# Sequence changes in a minibinder to a TfoX N-terminal domain-containing protein

The starting design is an 86-residue helical minibinder that rests mainly on its third helix against a TfoX N-terminal domain-containing protein from Actinomycetes. All structures and binding outcomes are computed predictions, not measurements.

Target: MDAAAFEDASRTLLKEHPGDERGRMLQSPGLKTSGAFYAFATGNDLVVKLPAARVVELIEAGTGRPCAPRAGRPMRQWVRLTPADAELRLAYPAEAREFVTGLAAW

Starting design: MSEEQKEAFKQLIGYLKEFKKKGYISEKELEEMKKLIKKLPKEAKEELLDNIEEIGMMLSGAPKALRKKFEEFRKKLEEVAEEEEQ

Folding the sequences together gives this model.
Amino acid sequence: MDAAAFEDASRTLLKEHPGDERGRMLQSPGLKTSGAFYAFATGNDLVVKLPAARVVELIEAGTGRPCAPRAGRPMRQWVRLTPADAELRLAYPAEAREFVTGLAAW
Amino acid sequence: MSEEQKEAFKQLIGYLKEFKKKGYISEKELEEMKKLIKKLPKEAKEELLDNIEEIGMMLSGAPKALRKKFEEFRKKLEEVAEEEEQ
């Protein structure tokens, strides 16, 4: 997924959620809600924060790959994805946003 | 996790938020964090280390002095979190 594709998804999410903000993770463009990051794009990957069981599910299905900014330390609630179409490029960040919003509510 | 362990975890997250705001943590606060980490079960320690890693991702483009201070802070906390595995 290239920078233009992430920008398109970002514009849609920011339009739907005017209180969300842009930011940077790993020096790459990302999205925040209430100060908490839920998605960013690095290289050809979309990286999203999801429940640990969901991360495992995506990796086992071959859809996702581990997110390990430090080698040997994969993150439990972050997953790397390479969505092929615009619907998935929007759906995954939207799912991640719902998860992160739920964390703040409890 | 016990209520005491849940409270310790919440306090640790609070200290991490403080670091995110001001870019440092005092020696007194660091010693308190070390005591709280020792109370946590393994899974909560791993979750804490994930939160620390998220801060690292946010700081990857920050000034070198701040990144170095964060790395020193992270290493001290990781050392304590991993002690009981020896």

On helix 3, binder M57 nestles among target M25, L26, F40, P69, M75 and W78, and forms a backbone hydrogen bond with L26. Binder M58 lies against target M25 and F37, while binder S60, in the following loop, hydrogen-bonds to the backbone of target L26 and Q27. Binder D50 forms a salt bridge with target R73, binder E54 with target K49, and binder E53 and E78 with target R70. Each step is compared with the parent sequence, the best design up to that point.

## 1. E54A and S60D

This variant is predicted to be about as able to bind as the parent sequence, which is retained. Alanine gives up binder E54's salt bridge to target K49 and hydrogen bond to W78. Binder D60 still touches target L26 and hydrogen-bonds to Q27, and binder E47 gains contact with target Q77. Losses and gains may offset each other.

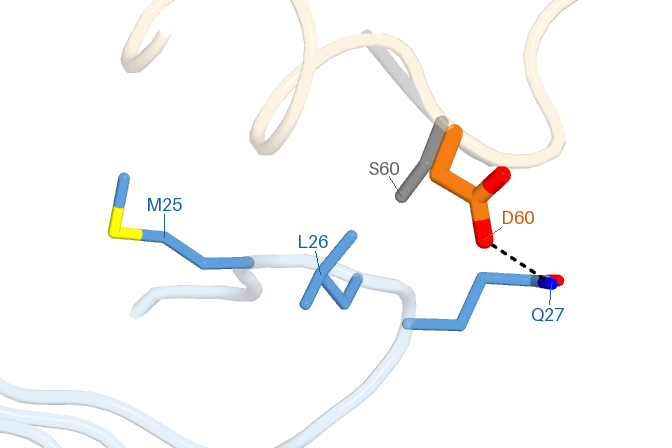
S60D near target M25, L26 and Q27, with the old side chain gray, the new one orange and target residues blue. Each close-up shows one of several predicted models, with close polar atoms joined by dashes; a bond that most other predictions lack is treated as absent in the text.

## 2. R74M and E78S

Together, R74M and E78S make for a worse predicted binder and are dropped. On helix 4, binder M74 keeps the arginine's packing against target R70 without its like charge. However, binder S78 cannot form the salt bridge to R70, and binder M57 loses contact with target M75. These losses may outweigh any relief of repulsion.

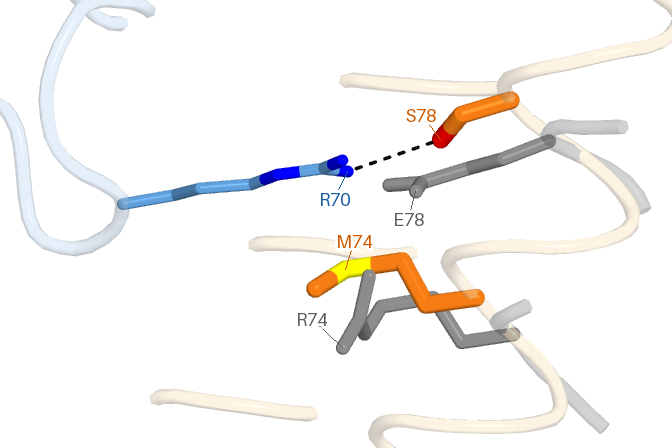
R74M and E78S with target R70.

## 3. E54N and R74I

With E54N and R74I in place, the modelled binder falls far short of the parent sequence, which stays. The changes remove the charge that pairs with target K49 and the arginine lying against target R70. No reliable binding arrangement emerges, so contacts cannot explain the result. Step 1 suggests that losing binder E54 need not be this costly.

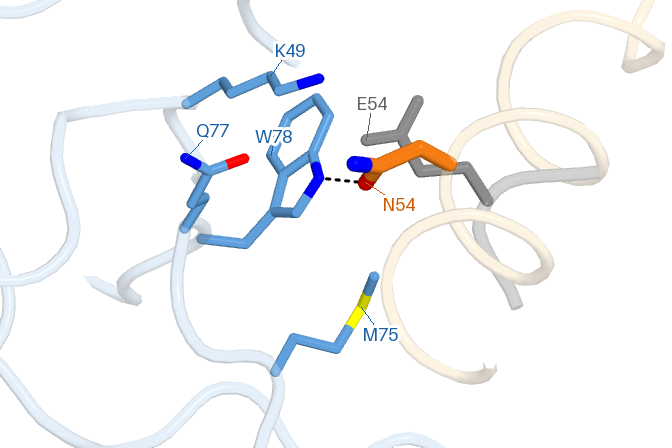
E54N near target K49, M75, Q77 and W78.

## 4. M58E

The predicted affinity of M58E rises above that of the parent sequence, and the change is carried forward. Binder E58 rests against target M25 and F37 just as the methionine does, so the contacts leave the gain unexplained. A carboxylate may suit this positively charged surface, with target R24 nearby, although no salt bridge appears.

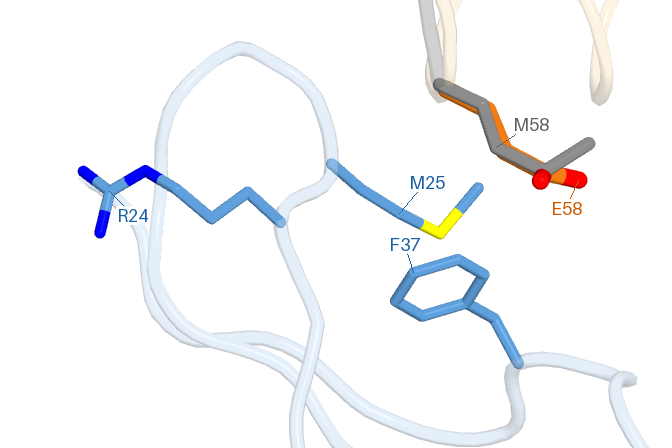
M58E beside target R24, M25 and F37.

## 5. K45R

The effect of K45R on predicted target engagement is negligible, and the parent sequence stands. Neither lysine nor arginine at this helix 3 position makes lasting contact with the target, and the charge is conserved. Binder E46 newly touches target R76, without evident benefit.

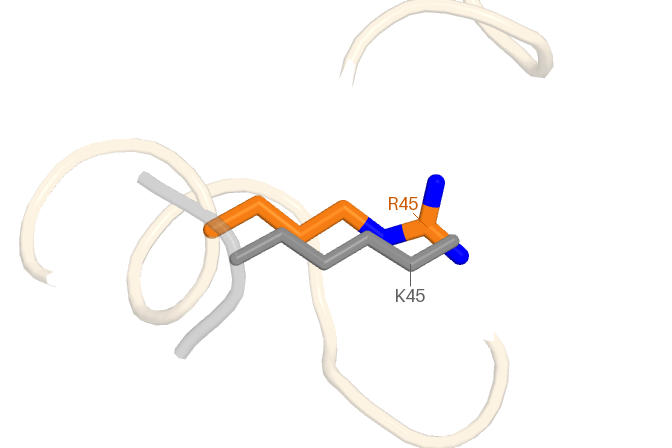
K45R, with no target residue close enough to draw.

## 6. F70K and E84D

Following F70K and E84D, the binder is expected to bind more tightly, and both helix 4 changes are kept. Neither original residue has a steady target contact, nor does binder D84. Binder K70 brings a like charge near target R70, ordinarily a liability.

The gain may be indirect. Binder E71 takes over from E78 in pairing with target R70, and binder E46 gains a salt bridge and a backbone hydrogen bond with target R73. Neither change can be credited alone.

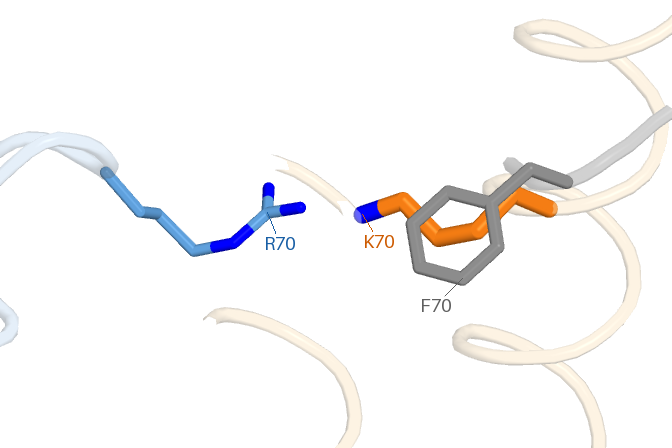
F70K beside target R70.

## 7. E47D

The E47D variant is predicted to bind about as well as the parent sequence and is not adopted. The shorter binder D47, on helix 3, forms a salt bridge with target R76 where glutamate has no steady contact. Such a pair may add little if it merely replaces interactions with water.

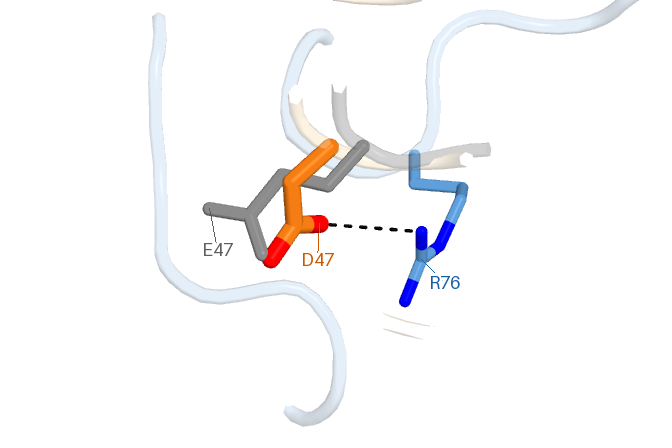
E47D beside target R76.

## 8. E47W and E54W

E47W and E54W make for a much worse binder in the prediction, and both are discarded. Binder W47 only grazes target K49, Q77 and L103. Binder W54 trades the glutamate's contacts with target K49 and W78 for M25, F40, P69 and M75, much of the pocket used by binder M57.

The binder shifts, reaching target W106 while binder E46 loses its bonds to target R73 and binder E53 its packing on target R70. The added bulk probably does not fit the original arrangement.

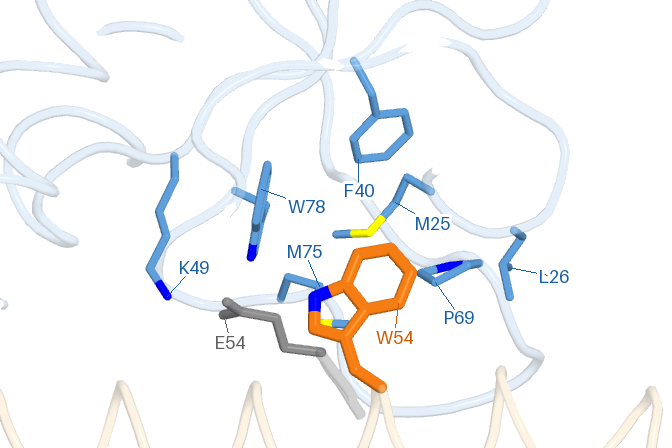
E54W among target M25, L26, F40, K49, P69, M75 and W78.

## 9. M57F and S60D

With M57F and S60D, the binder is predicted to underperform the parent sequence by a wide margin, and neither is kept. No dependable complex is obtained. A rigid ring may be unable to follow the flexible methionine into the pocket lined by target M25, L26, F40, P69 and W78. The tolerance of S60D in step 1 points toward M57F, though in a different background.

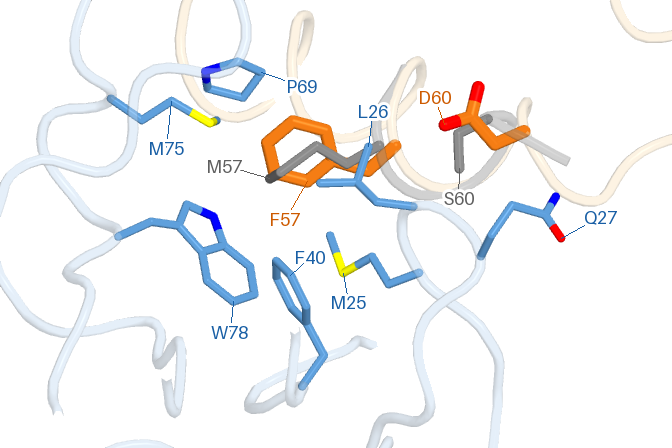
M57F and S60D with target M25, L26, Q27, F40, P69, M75 and W78.

## 10. E53F and S60D

This pair's computed affinity sinks far below that of the parent sequence, which is retained. Binder F53 lies against target R70, R73 and M75 but cannot replace the glutamate's salt bridge to R70. Binder D60 stays against target L26, with a backbone hydrogen bond to Q27.

Binder E78 and E82 now pair with target R70 in place of E71, and binder E54 loses its hydrogen bond to target W78. Extra nonpolar contact seems a poor exchange for charge pairing at position 53.

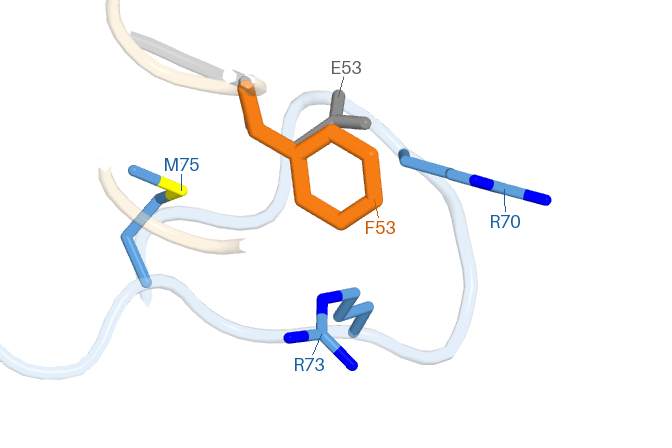
E53F beside target R70, R73 and M75.

## 11. E43D and L49A

E43D with L49A sharply reduces predicted target engagement, and the pair is dropped. Both shorten helix 3 side chains at the margin of the site. Binder position 43 loses a faint contact with target R76, while binder position 49 still brushes target R73.

These small differences hardly explain the drop. Binder E46 loses its salt bridge to target R73 and binder E54 its hydrogen bond to target W78, so the helix may be seated less well.

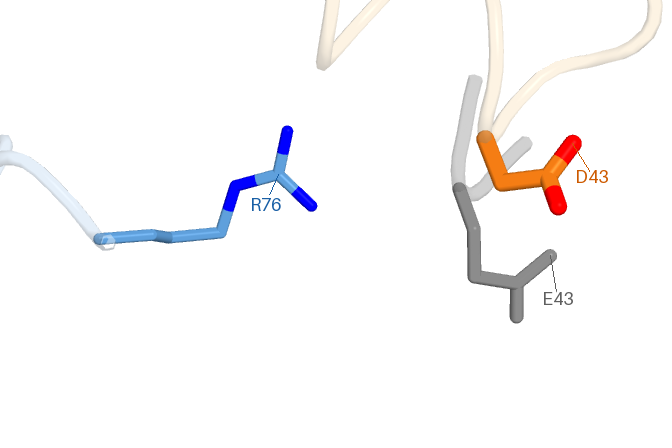
E43D near target R76.

## 12. K20A and L49M

Following K20A and L49M, the binder is expected to bind less tightly, so the parent sequence stays. On helix 1, binder A20 loses the lysine's glancing contact with target G35. Binder M49, like leucine, just skims target R73. The cost may again be indirect: binder E46 switches its salt bridge from target R73 to R76, and binder E54 no longer hydrogen-bonds to target W78.

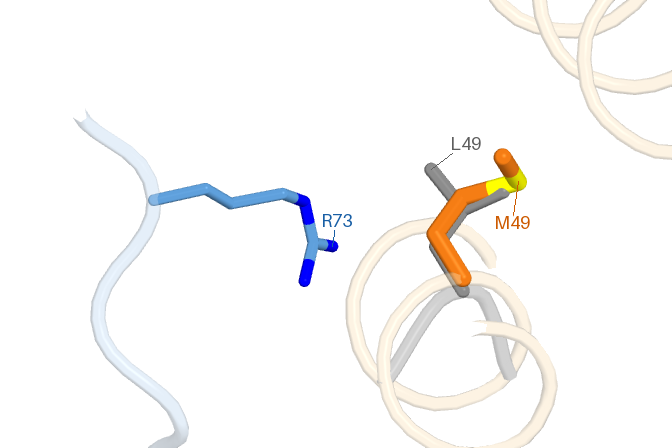
L49M near target R73.

## 13. E46Q and M57K

E46Q and M57K are predicted to leave the binder far less able to bind, and are not kept. The variant has no well-defined placement on the target. Glutamine removes the charge that pairs with target R73, while lysine would put a charge into the nonpolar pocket around binder M57. Burying that charge is plausibly the greater cost.

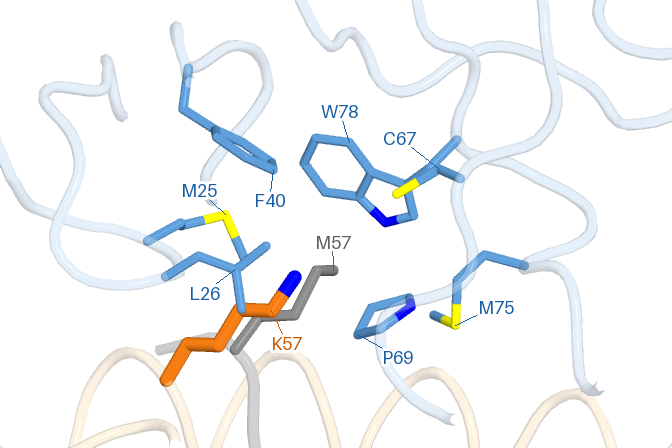
M57K laid onto the earlier design's pose, among target M25, L26, F40, C67, P69, M75 and W78.

## 14. I37V and E46I

I37V and E46I make for a better predicted binder, and both enter the parent sequence. Binder position 37, on helix 2, has no steady target contact with either residue. Binder I46 gives up the glutamate's bonds to target R73 and instead lies against target R76, whose aliphatic stem may suit a nonpolar partner. The two contributions are not separated, but an acid at position 46 is evidently dispensable.

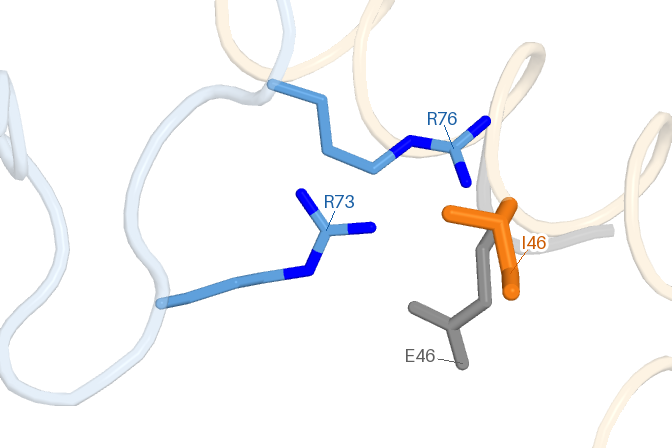
E46I near target R73 and R76.

## 15. E47D and N51L

With E47D and N51L in place, the binder is predicted to trail the parent sequence badly, and both are set aside. Binder D47 again pairs with target R76. Binder L51, replacing an asparagine with no steady contact, meets target W106, as do binder K20 and E54. Meanwhile binder E71 loses its salt bridge to target R70.

Since E47D alone is neutral in step 7, the leucine is the likelier cause, perhaps drawing the binder toward W106 and away from R70.

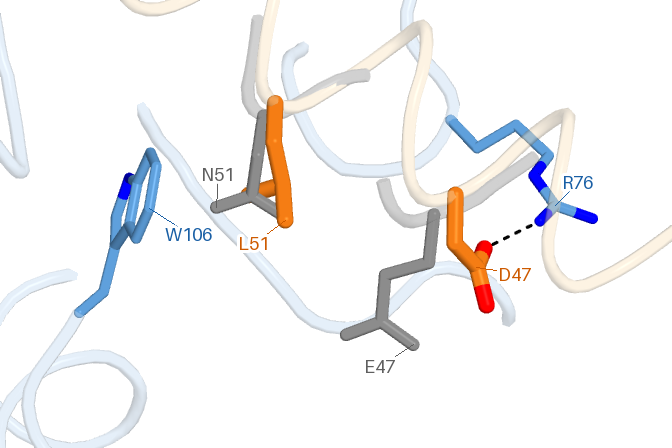
N51L and E47D with target R76 and W106.

## 16. E53Q and S60G

The predicted affinity of this variant falls far below that of the parent sequence, which is retained. Binder Q53 still touches target M75 and hydrogen-bonds to the backbone of R73, but loses the salt bridge to R70. Binder G60 keeps only a backbone hydrogen bond with target Q27.

Binder E71 also parts from target R70, and binder E58 from target M25. Losing the acid, the serine hydroxyl or both probably loosens the fit.

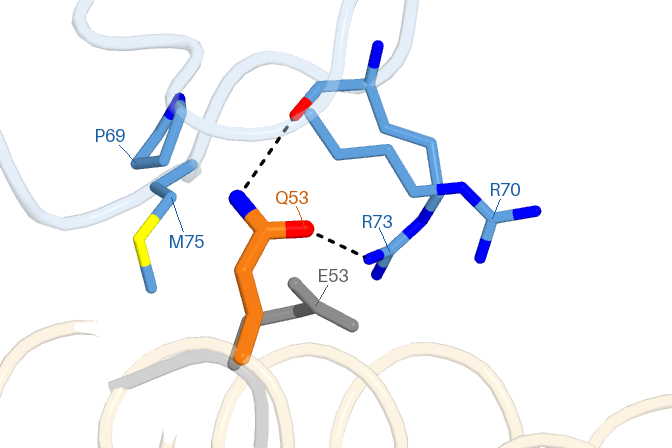
E53Q near target P69, R70, R73 and M75.

## The resulting design

The best design overall is that of step 14, carrying I37V, E46I, M58E, F70K and E84D. It is predicted to bind far better than the starting design, with a confidently modelled interface.

Final design: MSEEQKEAFKQLIGYLKEFKKKGYISEKELEEMKKLVKKLPKEAKIELLDNIEEIGMELSGAPKALRKKKEEFRKKLEEVAEEDEQ

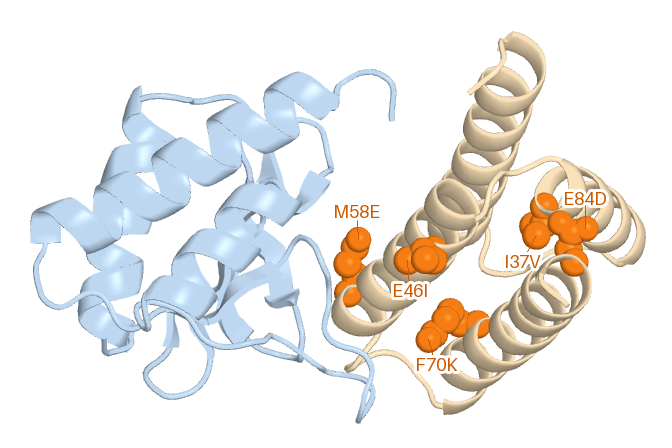
The whole final complex, with the target pale blue, the binder pale orange and side chains that differ from the start as orange spheres.

## What the predictions favor against this target

The predictions favor a flexible, nonpolar methionine at binder position 57, filling the pocket of target M25, L26, F40, P69 and W78. Beside it, they prefer glutamate to methionine at binder position 58, the only gain traced to a single change. Binder S60 bonds to the backbone of target L26 and Q27, and binder I46 supplies nonpolar contact with target R76.

Around this core, the target's basic residues call for acids. Binder E53 and E71 pair with target R70, binder D50 with target R73 and R76, and binder E43 with target R76. Binder E54 pairs with target K49, although one variant tolerates alanine there.

The predictions disfavor variants with aromatic or charged residues at binder position 57, no acid at 53, tryptophans at 47 and 54, leucine at 51, or a replacement for L49 or R74. Each of these comes from paired changes, so individual blame is uncertain. New contacts do not by themselves improve predicted binding, particularly when they come at the expense of those with target R70.